The target is a NUDIX hydrolase from Actinomycetes, possibly one domain of the full protein. The site spans several loops and parts of nearby strands and helices, mixing acidic and basic side chains with aromatic and aliphatic ones.

Target sequence: MADDPSARSRPFVAAGVLFWDEPGRVMLVRPTYKKGWDIPGGYVEATEAPRETCIREIWEELGIDVELGQLLVADWAPSPEEGDKLLFVFDGGSLTAQQLAAIRLQTNEIAEYAFRELSEVTESLIPRLARRVLAAAGARTTGQTVYLEHGRPAGGLMRVQLSSTS

Starting binder, a 68-residue minibinder: MSDSGRRLSKVEQYERKIEKFRKRHGLKKPIKSIDEYYKAAEKVIAENPPELKKIFPDPTPESLISIN

Folding the sequences together gives this model.
């Protein structure tokens, strides 16, 4: 129907988590319901924050409890089928040997997981997710959360106007 | 507690997205499998590449319905 004249964006929101191993490889999961690989995560549900989504999804998908680190990425990534979308990626840190041994996949939804070299993620992930993961790896190194659009830095030419003059 | 917030499994989420894709693109035949979806999506992408790229870079069958 026609848009409400006062309408605002009401994006779907999703959140995901990157886990690392000691050499610095990243965990990817292979879902049962699609052909490509993914990272753990899901849609943010009503009444939960994106960090809570991650904790819930990790428990559901991997059967472990985790503490999350910093937000690595916020990515504005609309799609034809869903419209406006905002995706967050959090640092899950390195899983301990005990956590790895405790993983119990939700096999109805996740067939397997693997740690992949960052140089190899483009072989397994759709292009904008691969860009998002690579950008998140960079943000983890710098400690500085990055804003993306479709997995790319947005413009790179944003100017900050300092309005204070004495 | 309202049941309106029942959370779909990822399998159910993808089934719903595939059906939404089917309706959006006017496809009459039900899509019953991942493979059928990929075939249909490849045709849609091939038939509309300039407009998909304008609003959605790097279109693939997965990316059209991906949460990502």
């Amino acid at each position: 129907m026609a848009d409400d004249p006062s309408a605002r964006s009401r994006p779907f929101v999703a959140a995901g988590v990157l886990f690392w191993d000691e050499p610095g490889r990243v965990m990817l999961v292979r879902p049962t319901y699609k052909k490509g690989w993914d990272i753990p995560g899901g849609y943010v549900e009503a009444t939960e924050a994106p960090r809570e989504t991650c904790i819930r999804e990790i428990w559901e998908e991997l059967g472990i409890d985790v503490e999350l680190g910093q937000l690595l990425v916020a990515d504005w990534a609309p799609s034809p089928e869903e419209g406006d979308k905002l995706l967050f990626v959090f640092d899950g840190g390195s899983l301990t040997a005990q956590q790895l041994a405790a993983i119990r996949l939700q096999t109805n939804e996740i067939a397997e997981y693997a740690f992949r070299e960052l140089s190899e993620v483009t072989e397994s992930l759709i292009p904008r997710l691969a860009r998002r993961v690579l950008a998140a790896a960079g943000a983890r190194t710098t400690g500085q959360t990055v804003y993306l659009e479709h997995g790319r830095p947005a413009g790179g030419l944003m100017r900050v106007q300092l309005s204070s003059t004495s | 507690m309202s049941d309106s917030g029942r959370r779909l499994s990822k399998v159910e989420q993808y089934e719903r997205k595939i059906e939404k894709f089917r309706k959006r693109h006017g496809l009459k035949k039900p899509i019953k499998s991942i493979d059928e979806y990929y075939k249909a999506a490849e045709k849609v992408i091939a038939e509309n590449p300039p407009e998909l790229k304008k609003i959605f870079p790097d279109p693939t069958p997965e990316s059209l319905i991906s949460i990502n």

Every structure and effect on binding here comes from a prediction model, not from measurement. Each variant alters the baseline, the best design so far, which is initially the starting binder.

## Variant 1: Tyr38 and Glu62

The binder gets glutamate in place of Tyr38, which rests against target Lys35, and tyrosine in place of Glu62, which forms a salt bridge with target Lys34, hydrogen-bonds to the Gly36 backbone and touches Ile126.

The pair is predicted to be deleterious. Glu38 gains a salt bridge to Lys35, but Tyr62 trades all its old contacts for packing on that same lysine. The lost polar interactions may outweigh the new one.

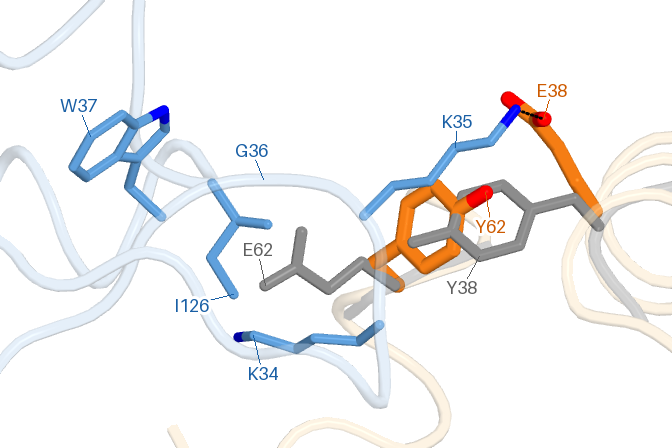
Tyrosine in place of Glu62 and glutamate in place of Tyr38 near target Lys34, Lys35 and Ile126, with old side chains gray, new ones orange and target residues blue. Dashes in these pictures mark polar contacts in a single prediction; the description keeps to bonds found in a majority of the models.

## Variant 2: Lys10 and Phe56

Here glycine stands in place of Lys10, which pairs with target Glu57 and Glu61 and contacts Tyr33, Gly41 and Glu109. Tyrosine goes in place of Phe56, which lies against target Ser79, Pro80 and Arg128.

This variant is less likely to bind, by the model. Gly10 keeps only a backbone hydrogen bond to Glu109, and Tyr56 loses Arg128. Removing a positive charge from an acidic pocket is a plausible cause.

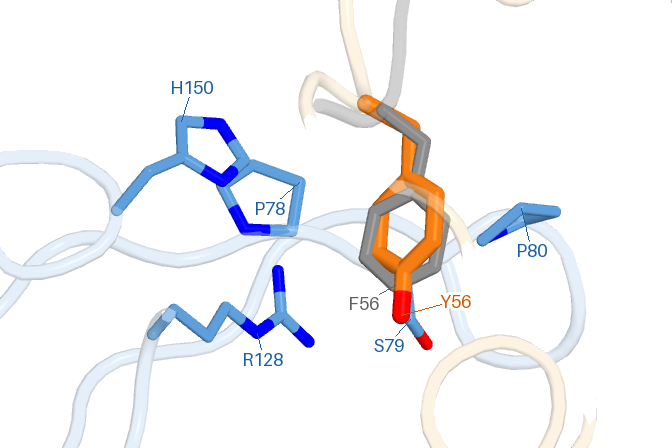
Tyrosine in place of Phe56, beside target Ser79, Pro80 and Arg128.

## Variant 3: Tyr14 and Pro57

This variant has leucine in place of Tyr14, which contacts target Tyr33 and Lys34, and histidine in place of Pro57, which sits against target His150.

The predicted effect is neutral, so the baseline stays. Leu14 still reaches Tyr33, while His57 merely grazes target Arg152. Neither original ring seems essential.

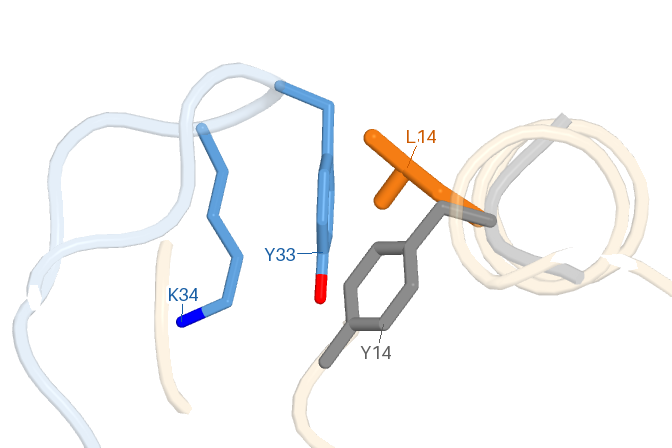
Leucine in place of Tyr14, with target Tyr33 and Lys34.

## Variant 4: Ile55 and Leu64

Threonine goes in place of Ile55 and asparagine in place of Leu64. The old residues only brush the target, at His150 and at Pro80 and Glu81 respectively.

These substitutions are predicted to destabilize the complex severely. Thr55 now meets target Pro78 and Asn64 remains marginal, while binder residues 56, 58 and 62 each lose a packing contact. The direct contacts explain little; two polar replacements may loosen the binder's own hydrophobic packing.

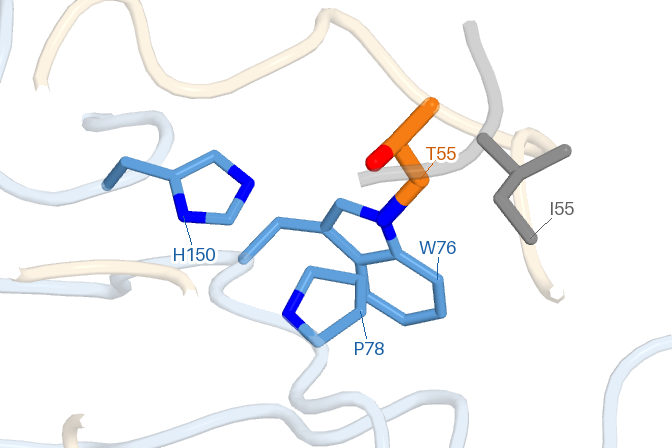
Threonine in place of Ile55 near target Trp76, Pro78 and His150, with the old binder laid onto the new pose.

## Variant 5: Phe21 and Leu64

The binder takes valine in place of Phe21, which leans on target Glu81, and phenylalanine in place of Leu64, at the fringe of target Pro80 and Glu81.

Predicted binding hardly changes, and neither is kept. Both new side chains contact Glu81, suggesting some freedom of size when these positions stay hydrophobic.

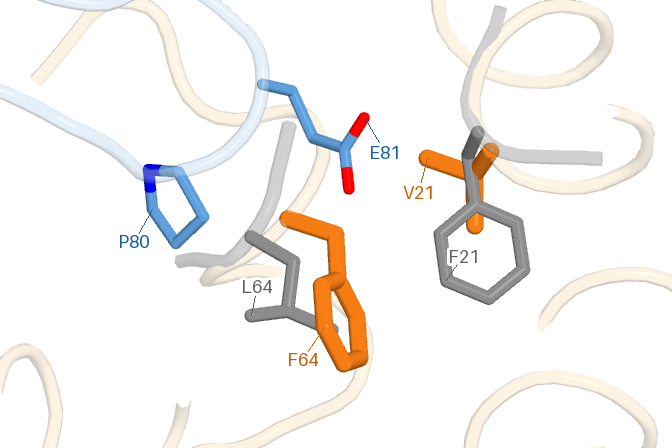
Phenylalanine in place of Leu64 and valine in place of Phe21, by target Pro80 and Glu81.

## Variant 6: Lys17 and Glu62

Proline appears in place of Lys17, which hydrogen-bonds to target Tyr43 and pairs with Glu82. Histidine appears in place of Glu62, the partner of target Lys34.

By the model, binding becomes far less likely, and the binder cannot be placed with confidence. Proline could disrupt the first helix, and both substitutions remove a charge used in a salt bridge.

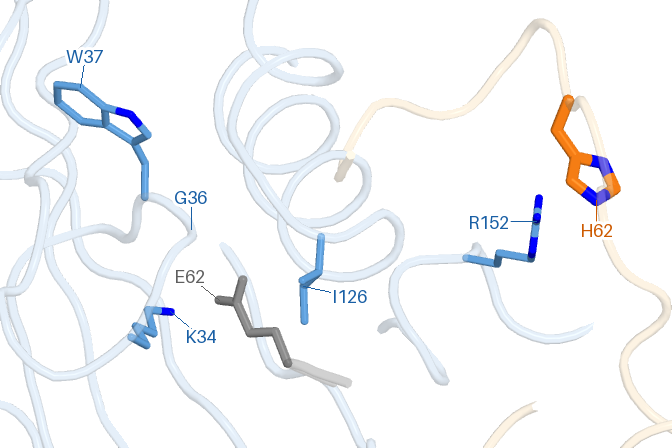
Histidine in place of Glu62 near target Lys34, Gly36 and Ile126, with the variant laid onto the earlier pose.

## Variant 7: Arg7 and Ile65

This design carries glycine in place of Arg7, which pairs with target Glu60 and lies against Glu45 and Arg56. It also has valine in place of Ile65, which skims target Glu81.

The combination is predicted to be neutral and is set aside. Neither new residue makes lasting contact with the target. Perhaps repulsion from Arg56 offsets the value of Arg7's salt bridge.

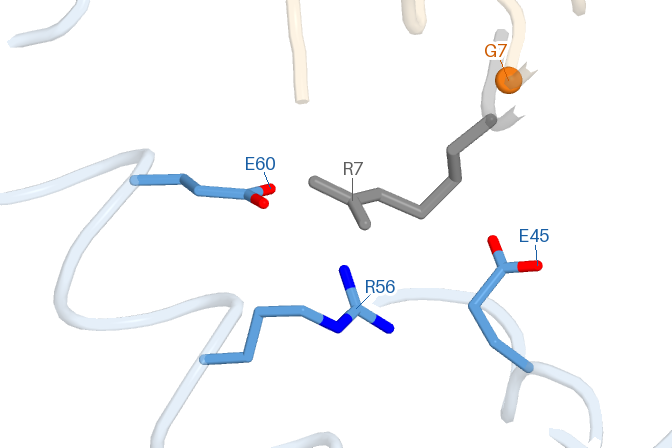
Glycine in place of Arg7, near target Glu45, Arg56 and Glu60.

## Variant 8: Arg7 and Asp35

Now phenylalanine sits in place of Arg7, which contacts target Glu45, Arg56 and Glu60, and glutamate in place of Asp35, which pairs with target Lys35.

The prediction is strongly deleterious, with no reliable binding arrangement. Since glycine seems tolerated at position 7, losing arginine is an unlikely explanation. A bulky ring may suit this charged patch poorly, or the longer acid at 35 may be responsible.

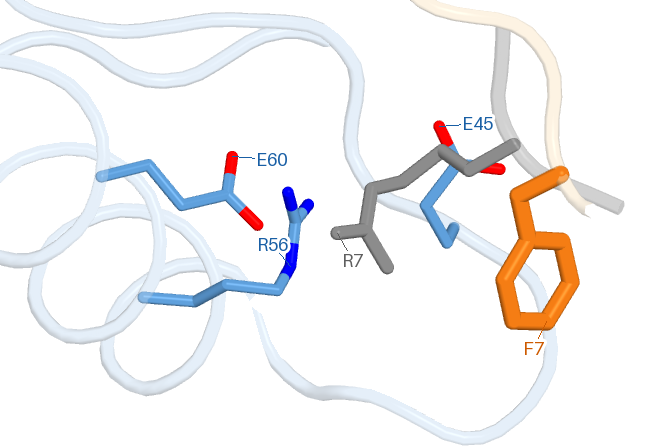
Phenylalanine in place of Arg7 near target Glu45, Arg56 and Glu60, with the variant laid onto the earlier pose.

## Variant 9: Phe56 and Pro59

The substitutions are aspartate in place of Phe56, which rests on target Ser79, Pro80 and Arg128, and valine in place of Pro59, which has no consistent target contact.

Together they are predicted to stabilize the complex, and this becomes the baseline. Asp56 keeps Pro80 and forms a salt bridge with Arg128, while Val59 just reaches Pro80. Binder Ile55 settles against target Pro78 and Ser79 and makes a backbone hydrogen bond to His150. Charge pairing and a rearranged loop could both contribute.

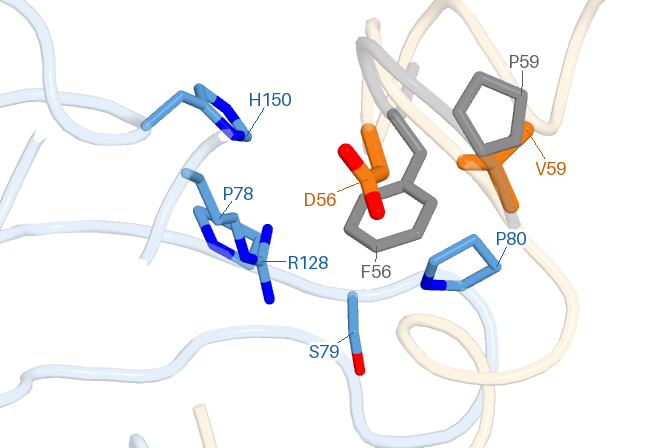
Aspartate in place of Phe56 and valine in place of Pro59, with target Pro80, Arg128 and His150.

## Variant 10: Lys17 and Glu62

The new baseline receives leucine in place of Lys17, which engages target Tyr43 and Glu82, and alanine in place of Glu62, which contacts target Lys34 and Ile126.

The model rates this variant less likely to bind. Leu17 touches only Glu82 and Ala62 only Ile126. Nonpolar contact apparently cannot make up for the lost salt bridges and hydrogen bond.

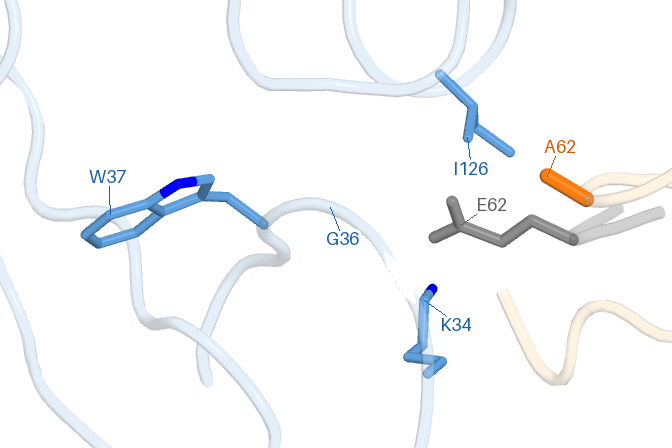
Alanine in place of Glu62, near target Lys34 and Ile126.

## Variant 11: Arg24 and Lys53

Lysine goes in place of Arg24, which hydrogen-bonds to the target's Pro80 backbone and pairs with Glu81. Glutamine goes in place of Lys53, which has no regular target partner.

Predicted stability is about the same, and the baseline stands. Lys24 preserves both polar interactions and Gln53 adds none, so either positive side chain seems to serve at 24.

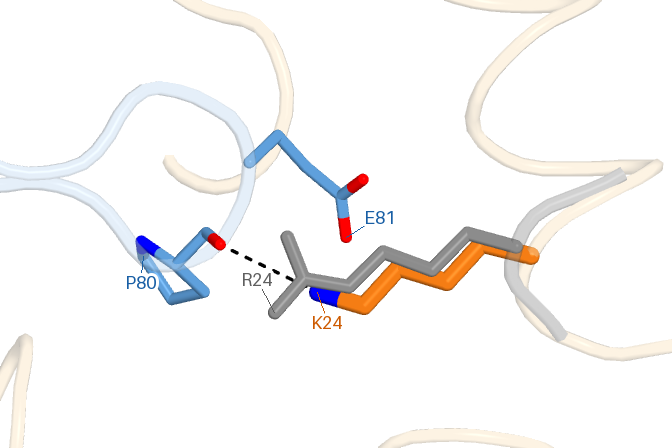
Lysine in place of Arg24, beside target Pro80 and Glu81.

## Variant 12: Glu62 and Asn68

This binder has proline in place of Glu62, which contacts target Lys34 and Ile126, and serine in place of Asn68, which hydrogen-bonds to target Asp38, Arg128 and Arg132 and touches Leu129.

The changes are predicted to destabilize the complex. Pro62 loses Lys34, and Ser68 loses the side-chain bond to Arg132 while keeping the rest. Either loss could matter, as could proline's effect on the short helix.

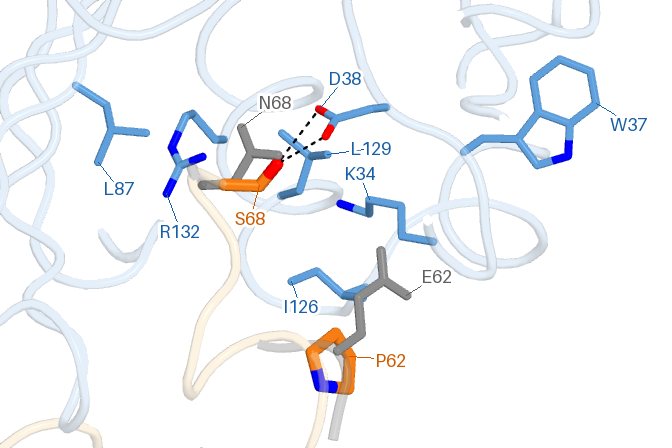
Serine in place of Asn68 and proline in place of Glu62, with target Lys34, Asp38, Ile126 and Arg132.

## Variant 13: Tyr14 and Ser66

Leucine is tried in place of Tyr14, which lies on target Tyr33 and Lys34, along with arginine in place of Ser66, whose backbone hydrogen-bonds to target Lys85.

A deleterious effect is predicted. Leu14 keeps Tyr33. Arg66 gains contacts with target Trp37, Asp38 and Ile126, but brings its charge near Lys34 and Arg128, and binder Asn68 loses its side-chain bond to Arg132. Leu14 appeared in a neutral variant earlier, so crowding and repulsion from Arg66 are the likelier cause.

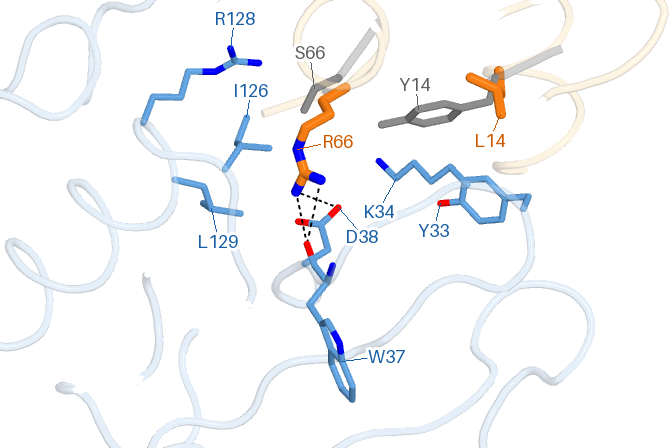
Arginine in place of Ser66 and leucine in place of Tyr14, with target Tyr33, Lys34, Asp38 and Arg128.

## Variant 14: Asp58 and Glu62

Isoleucine stands in place of Asp58 and proline in place of Glu62. The two acids form salt bridges with target Arg131 and Lys34 respectively.

The complex is predicted to be greatly destabilized, and its geometry becomes uncertain. Stripping two negative charges from a segment facing basic residues probably costs too much.

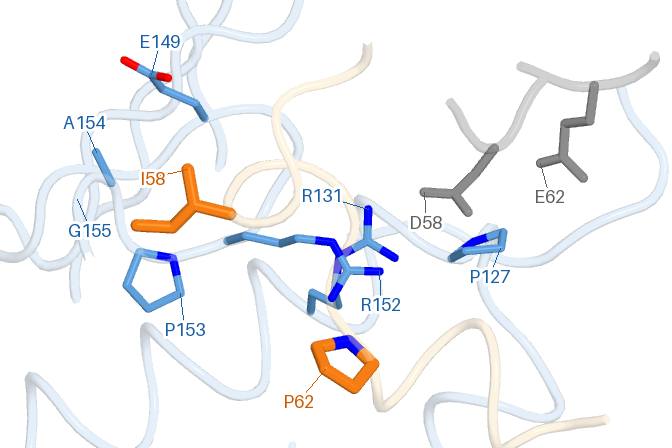
Proline in place of Glu62 and isoleucine in place of Asp58 near target Pro127, Arg131 and Arg152, with the variant laid onto the earlier pose.

## Variant 15: Tyr38 and Ser63

The binder gets histidine in place of Tyr38, which rests on target Lys35, and threonine in place of Ser63, which lightly touches target Ser79 and Ile126.

The model finds binding about equally likely, so neither carries forward. His38 retains Lys35, and Thr63 stays peripheral. Binder Glu62 loses its salt bridge to target Lys34, perhaps balanced by a new one between binder Asp58 and target Arg152.

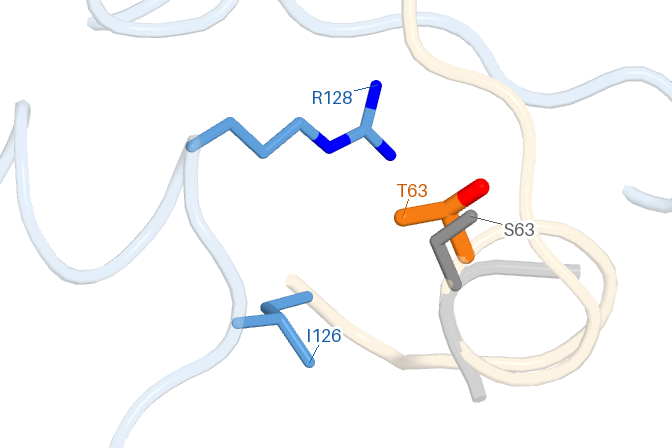
Threonine in place of Ser63, near target Ile126 and Arg128.

## Variant 16: Arg24 and Pro50

This variant combines lysine in place of Arg24, which engages target Pro80 and Glu81, with glutamate in place of Pro50, which makes no persistent target contact.

The pair is predicted to be beneficial and becomes the baseline. Lys24 keeps both polar interactions, Glu50 stays off the interface, and binder Ile67 regains packing against target Ala14 and Gly42. Lys24's earlier neutral showing hints at an indirect role for Glu50, but neither is tested alone, and the contacts offer no clear explanation.

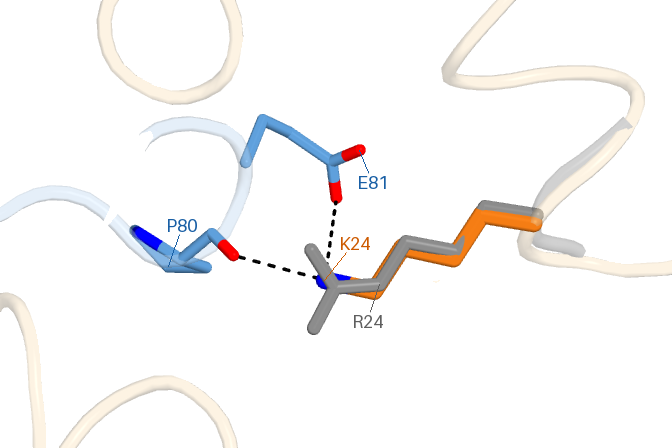
Lysine in place of Arg24, with target Pro80 and Glu81.

## What the target wants

The best design carries Lys24, Glu50, Asp56 and Val59 and, by the model, is far more likely to bind than the starting binder.

Final sequence: MSDSGRRLSKVEQYERKIEKFRKKHGLKKPIKSIDEYYKAAEKVIAENPEELKKIDPDVTPESLISIN

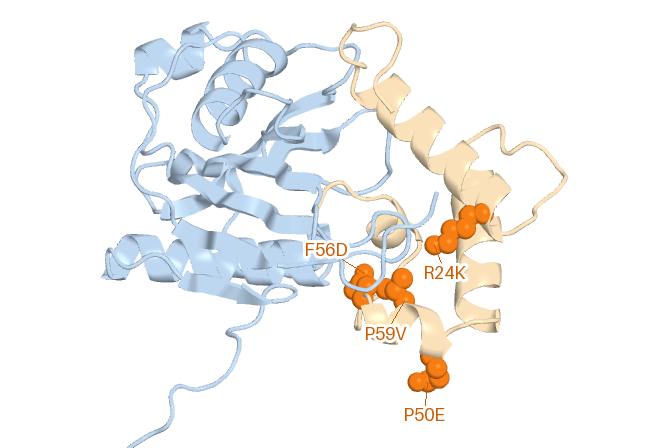
The whole final complex, with the target pale blue, the binder pale orange and side chains that differ from the start as orange spheres.

Because substitutions come in pairs, single-position preferences are inferences. The predictions favor matching charge patch by patch. On the binder's first helix, that means Lys10 facing target Glu57 and Glu61, Lys17 facing Glu82, and lysine or arginine at 24 facing Glu81. Further along, it means acids at binder positions 56, 58 and 62, facing target Arg128, Arg131 and Lys34. Every variant that replaces Glu62 fares worse, although its salt bridge can lapse without predicted cost.

The predictions also favor hydrophobic residues at binder positions 55 and 64, and keeping the tail, where Ile67 lies against target Ala14, Gly42 and Tyr43 and Asn68 hydrogen-bonds to Asp38 and Arg132. Binder positions 14, 21 and 38 appear more forgiving. The model's results argue against proline at 17 or 62, arginine at 66, and phenylalanine at 7 combined with glutamate at 35.